# Designing a minibinder against a Zobellella DUF1439 protein

## The starting design

The target was a DUF1439 domain-containing protein from Zobellella, and the starting design was a 71-residue minibinder.

Target sequence: MKIILFLIVFGISQLTQAQTLILTEQQLNERLNNSLDKEYPFTLGDWLNADIRLQQIAMTLGRPEADKVRISGKLWIQLAQPDTRYSWLLDGNFSARPRYDNQLGALFLDEFELLEYRLESSSQPKASMFMPYLLQGLAQYLSRYPVYVLDEADPLQARIKQRLVRLEVQPGRLLLQGSD

Starting design: NQDEEELEYLILALIFFERMKEEAEKEIKKRAEEGKDDDKSEFYKALRIFLEEVIRLLREAIAEMERELNQ

Backbone model:
């Protein structure tokens, strides 16, 4: 599951009648808040159990910079080993320039940047020493790899790929521009 | 020495992330052998790639700090 896909699919389902769809910041944030209560557990063998939770995610479109999105929210991270548990709360504010590649059917986040963050740790006060490398690695990953690729095996996503030409961010709104 | 403590901690972090990458690679291989090609499989592939970037950055930072401490 990907939060960005949910927002795109919701917007594109309304593209059946029009060549341009406008999604307001309020509409996107209402959908995000109604759908978001996400916990992402994963394991790495018997060595590590991880749980990541996203809370209070909010988007600001095209402000202060046109064509960029800002995302604020809280990230709870818990890592558990057999004898040890680490937990962090990251409260952050990010910006990025969304870009849709209609030949690949892929969404990229260019110019990803952490604008501000606060890190609280109950068990590992030195974790802040490596956090900048995690964030820089994430920024470099996002500059090269899409955050979502439309699945042509899904009939709805296949229609979206055929119709969606461009995604544009403007102050307070997201424009989904179709062909035809 | 505060710089030496920072260097030691970054090395420990590198070892941790290298182990995380190794375990992710094992999970990717295990899931491929089981014929699984679902969202979990794609997550582990993305995790491996992300960790490669983090590991590279840590290695560069450690090498730079070692040069500065030795000069």
């Amino acid at each position: 599951m990907k939060i960005i896909l949910f927002l795109i699919v919701f917007g594109i389902s309304q593209l059946t009648q029009a060549q341009t769809l406008i999604l307001t910041e309020q509409q996107l944030n209402e959908r995000l808040n109604n759908s978001l209560d996400k916990e992402y557990p994963f394991t790495l063998g018997d060595w590590l159990n991880a749980d990541i939770r996203l809370q209070q995610i909010a988007m600001t479109l095209g402000r202060p910079e046109a064509d960029k999105v800002r995302i604020s929210g809280k990230l709870w991270i818990q890592l558990a080993q057999p004898d040890t548990r680490y937990s962090w709360l990251l409260d952050g504010n990010f910006s990025a320039r969304p870009r849709y590649d209609n030949q690949l059917g892929a969404l990229f986040l260019d110019e990803f940047e952490l604008l501000e963050y606060r890190l609280e740790s109950s068990s590992q006060p030195k974790a802040s020493m490596f956090m900048p490398y995690l964030l820089q690695g994430l920024a470099q990953y996002l500059s090269r790899y899409p955050v979502y690729v439309l699945d042509e095996a899904d009939p709805l996503q296949a229609r979206i790929k055929q119709r969606l030409v461009r995604l544009e961010v403007q102050p307070g709104r997201l424009l989904l521009q179709g062909s035809d | 020495n505060q710089d030496e403590e920072e260097l030691e901690y970054l090395i420990l972090a590198l070892i941790f992330f290298e182990r995380m990458k190794e375990e992710a690679e094992k999970e990717i291989k295990k899931r491929a052998e089981e014929g699984k090609d679902d969202d979990k499989s794609e997550f582990y592939k993305a995790l491996r790639i992300f960790l490669e970037e983090v590991i590279r950055l840590l290695r560069e930072a450690i090498a730079e700090m070692e040069r500065e401490l030795n000069q």

All structures and outcomes here were computed from modelled interfaces rather than measured.

The binder met the target with two helices. On its first helix, Y9, L10, A13 and F17 gathered around the target's helical residue F130, while F16, R19, M20 and E23 lay against W47 on a target strand. Its second helix ran from the target's F42 and L44 across a helical surface stretching from Y133 to R144. Each trial made one replacement in the current lead, the best design up to that point.

## Trial 1: V54M

The V54M mutant looked like a step backward in predicted binding. Valine on the binder's second helix had packed against the target's L134, and methionine did the same. The longer, more flexible chain found no new partner, so it may have been harder to accommodate for no return.

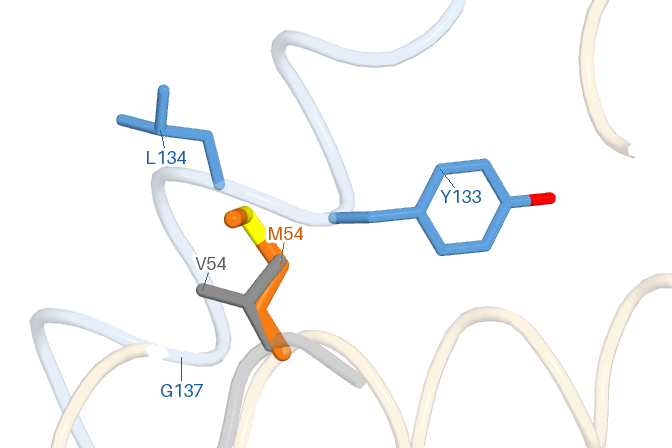
V54M near the target's Y133, L134 and G137, with the old side chain gray, the new one orange and target residues blue. Only one of the repeated predictions is pictured each time, with dashes for its possible hydrogen bonds; only those that persist from model to model count as bonds in the text.

## Trial 2: L57N

Grafting L57N onto the current lead improved its predicted grip. Leucine on the second helix had rested against the target's polar Q136. Asparagine kept that contact, packed against Y133, and hydrogen-bonded to both Q140 and the backbone of Y133. An amide can donate and accept hydrogen bonds, which probably suited this polar spot.

Nearby, the binder's E53 gained packing on Q140, while its R56 lost a hydrogen bond to Q140 and its F50 lost contact with L134. L57N was carried forward.

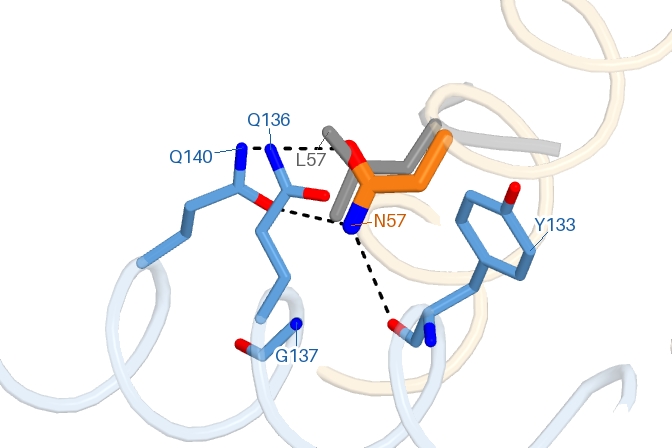
L57N beside the target's Y133, Q136, G137 and Q140.

## Trial 3: E53D

With E53D in place, the binder was predicted to fall far below the current lead. Glutamate on the second helix had packed on the target's G137 and Q140 and formed a salt bridge with R144. Aspartate, one carbon shorter, kept the bridge and the G137 contact but no longer packed on Q140. Charge alone was evidently insufficient, and aspartate's poorer fit to a helix may have added to the cost.

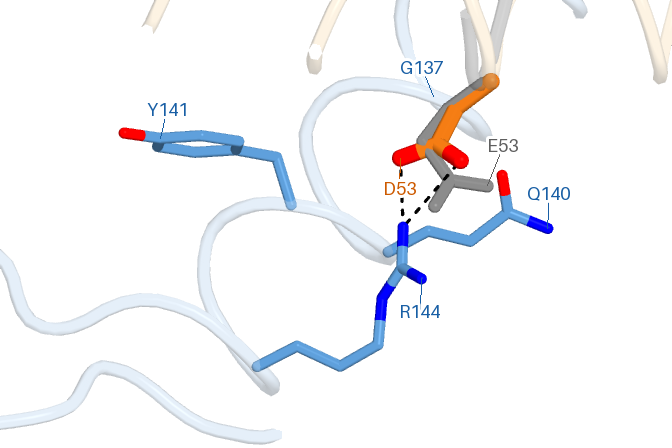
E53D with the target's G137, Q140, Y141 and R144.

## Trial 4: Y9E

In the predictions, Y9E looked like a wash. In the current lead, this first-helix tyrosine lay against the target's K126 and M129, and glutamate touched both as well, without forming a salt bridge to the lysine. The ring seemed dispensable, but the lead kept its tyrosine.

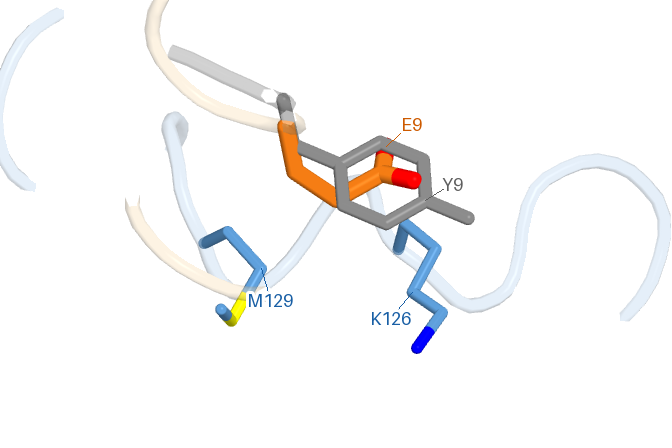
Y9E next to the target's K126 and M129.

## Trial 5: F17E

Introducing F17E greatly loosened the predicted grip. Phenylalanine on the first helix had packed against the target's F130 and L134, whereas glutamate reached only F130. The binder's L10 also lost F130, and new contacts from its F50, V54 and L58 did not compensate. Trading a broad ring for a charge was probably costly on so hydrophobic a patch.

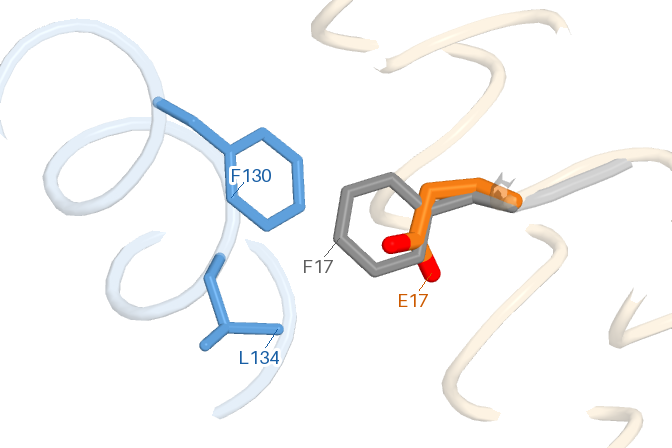
F17E facing the target's F130 and L134.

## Trial 6: E23D

Carrying E23D, the binder underperformed the current lead in the models. Glutamate on the first helix had packed on the target's L44 and W47. Aspartate touched L44 and G45 and exchanged the packing on W47 for a hydrogen bond to it. The longer chain's contact with the tryptophan may have been worth more than that bond.

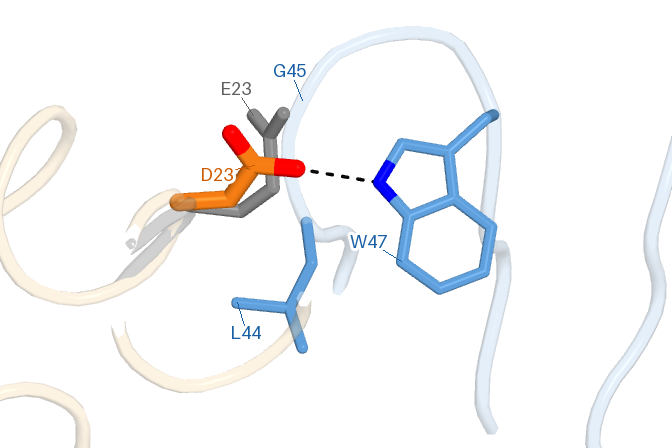
E23D among the target's L44, G45 and W47.

## Trial 7: L58S

L58S looked like a large step backward for predicted binding. Leucine on the second helix had packed against the target's Y133, which the small, polar serine only grazed. The binder's neighbouring N57 also lost its packing and backbone hydrogen bond to Y133, and its A46 lost contact with Y141. Leucine therefore appeared both to cover the tyrosine and to help seat the helix.

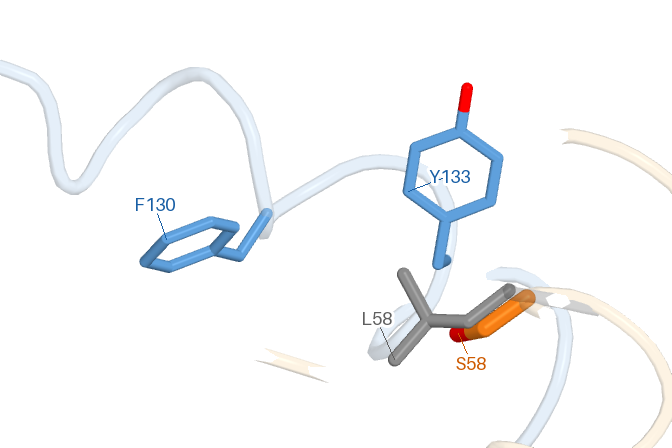
L58S near the target's F130 and Y133.

## Trial 8: M20I

Adding M20I to the current lead weakened its modelled hold. Methionine on the first helix had packed on the target's L44 and W47; isoleucine kept both and added L48. The contacts did not explain the decline, though a stiff, branched side chain may have fitted less comfortably than flexible methionine.

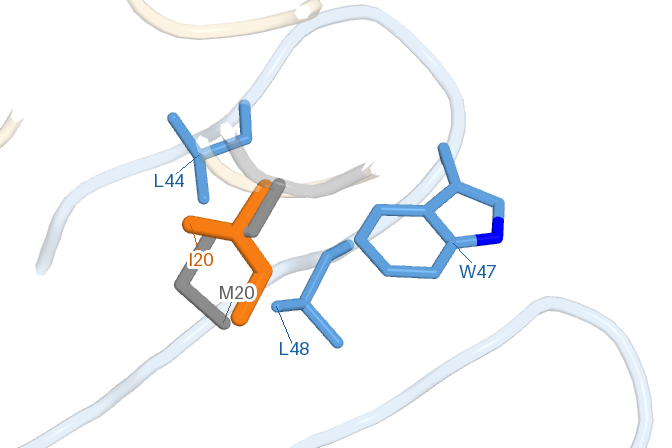
M20I against the target's L44, W47 and L48.

## Trial 9: A61Y

With A61Y, the binder was predicted to do far worse than the current lead. Alanine on the second helix already touched the target's Y133, and the much larger tyrosine gained no other partner. Where a methyl group is enough to make contact, there may be little room for a ring.

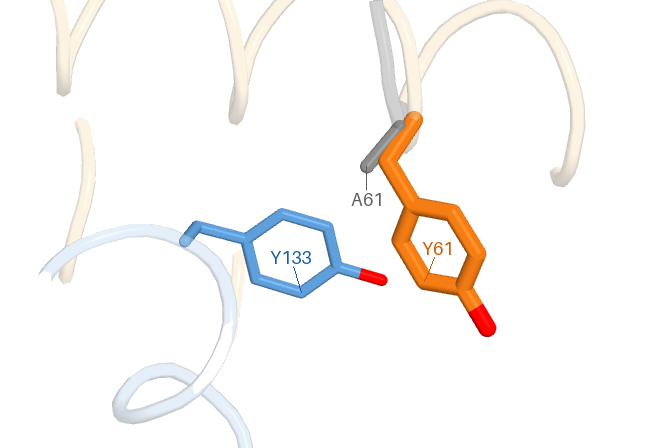
A61Y beside the target's Y133.

## Trial 10: R19W

The R19W mutant came out as a major setback in the predictions. Arginine on the first helix had lain against the target's W47, and tryptophan spread over L44, W47 and L48. However, the binder's F16, M20 and E23 all lost their packing on W47. The bulky ring seemed to win its own contacts at its neighbours' expense.

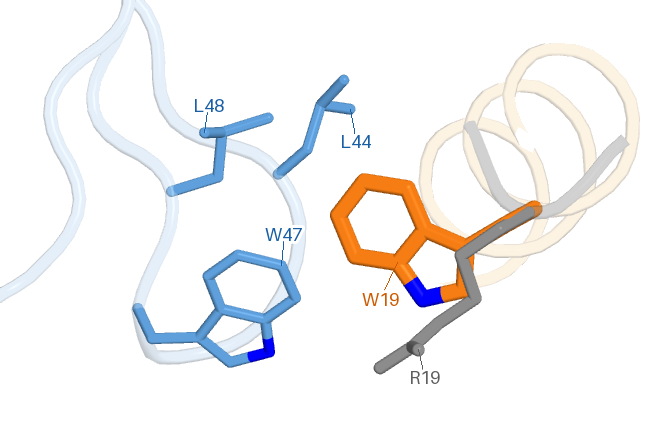
R19W with the target's L44, W47 and L48.

## Trial 11: F17L

Placing F17L in the current lead sharply weakened its predicted grip. Leucine made no lasting contact with the target, where phenylalanine had reached F130 and L134. Across on the second helix, the binder's F50 regained L134, but its A46 and E53 lost Y141 and Q140. Taken with F17E, this suggested that the position needed the ring's reach and shape as well as hydrophobicity.

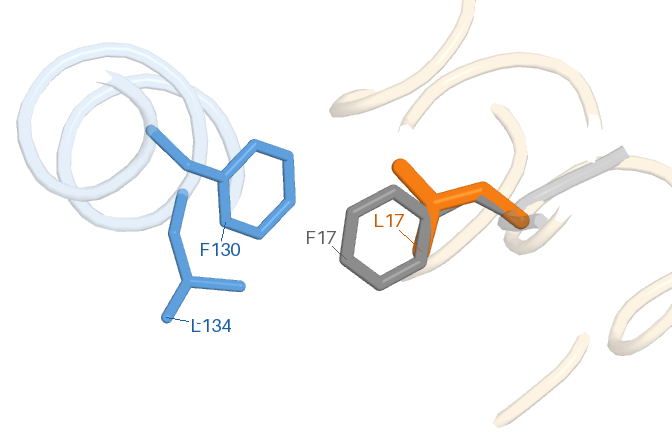
F17L facing the target's F130 and L134.

## Trial 12: F43K

With F43K in place, the binder roughly matched the current lead in predicted binding. Phenylalanine on the second helix had packed on the target's F42. Lysine gave that up and sat near the target's K2, another positive charge, while the binder's F50 regained L134. The position appeared tolerant, but the replacement was not kept.

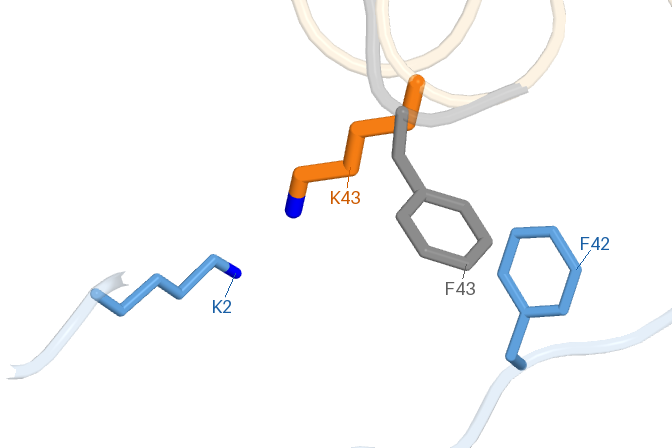
F43K near the target's K2 and F42.

## Trial 13: A61Q

A61Q looked like a step backward in the models. Glutamine, like alanine, packed only on the target's Y133, and its amide found no hydrogen-bond partner on the target. The penalty was smaller than with tyrosine, consistent with a tight site that favored a small side chain.

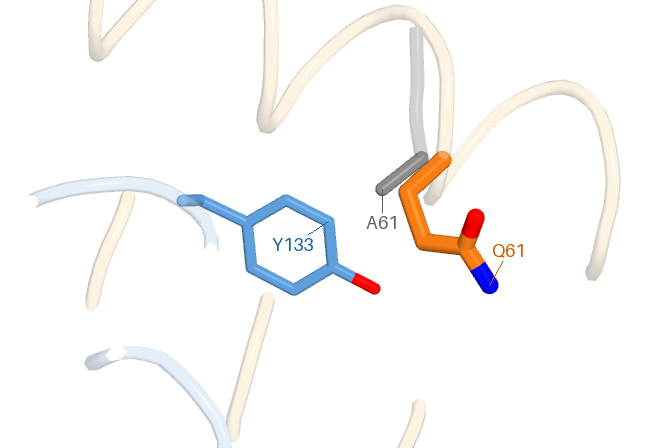
A61Q beside the target's Y133.

## Trial 14: E53F

Grafting E53F onto the current lead tightened its predicted grip. Phenylalanine gave up glutamate's salt bridge to the target's R144, but kept the packing on G137 and Q140 and added Y141. The binder's F50 also regained L134.

Because glycine has no side chain, G137 leaves an open patch on the target helix that a ring can cover. Aspartate had kept the charge and lost packing, while phenylalanine did the reverse, so coverage seemed to matter more than the salt bridge. E53F was carried forward.

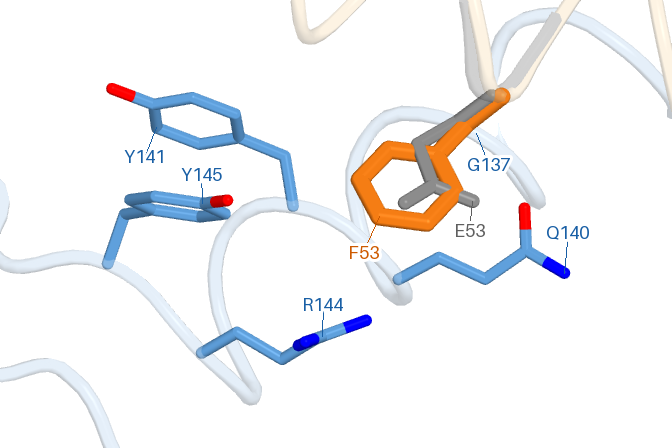
E53F with the target's G137, Q140, Y141, R144 and Y145.

## Trial 15: Y44F

With Y44F, the binder was predicted to perform about as well as the current lead. The second-helix tyrosine had packed on the target's F42 and L44 and hydrogen-bonded to the backbone of T43. Phenylalanine kept the packing without the bond, and the binder's M20 lost contact with L44. The hydroxyl apparently contributed little, though the lead retained it.

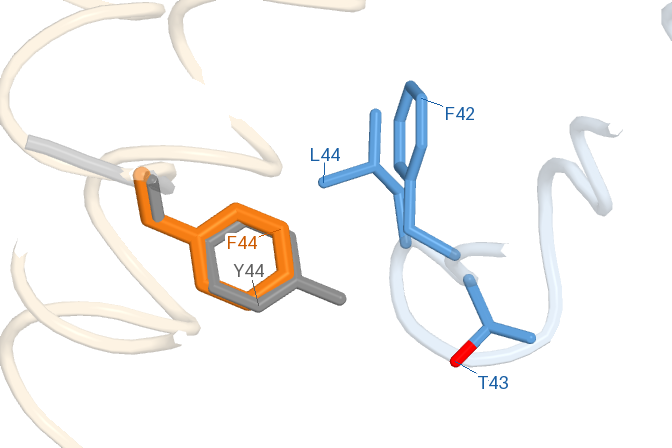
Y44F along the target's F42, T43 and L44.

## The final design

The best design overall was L57N/E53F. It was predicted to bind far better than the start, with a confidently modelled interface.

Final design: NQDEEELEYLILALIFFERMKEEAEKEIKKRAEEGKDDDKSEFYKALRIFLEFVIRNLREAIAEMERELNQ

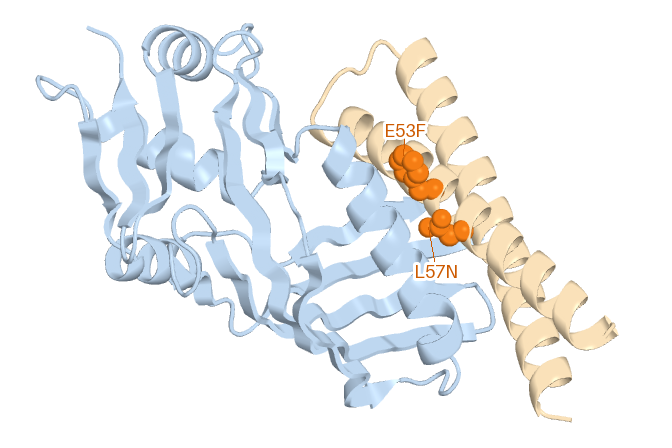
The final complex, with the target pale blue, the binder pale orange and the side chains changed by L57N/E53F as orange spheres.

## What this target wants from a binder

The predictions favored close, well-fitted packing along the target's helical surface. On the binder, that meant phenylalanine at 17 against F130 and L134, phenylalanine at 53 over G137, Q140 and Y141, and leucine at 58 against Y133. Asparagine was favored at 57, where it could hydrogen-bond to Q140 and the Y133 backbone. Compact side chains did better at 54 and 61, which kept valine and alanine.

Around the target's W47, the models preferred the binder's long, flexible R19, M20 and E23 to the bulkier, branched or shorter alternatives tried. Binder positions 9, 43 and 44 each tolerated the one replacement tested.

The predictions argued against shrinking the side chains at 17, 23, 53 or 58, putting a charge at 17, and adding bulk at 19, 54 or 61. An added contact did not ensure better predicted binding, especially when it came at the cost of neighbouring ones.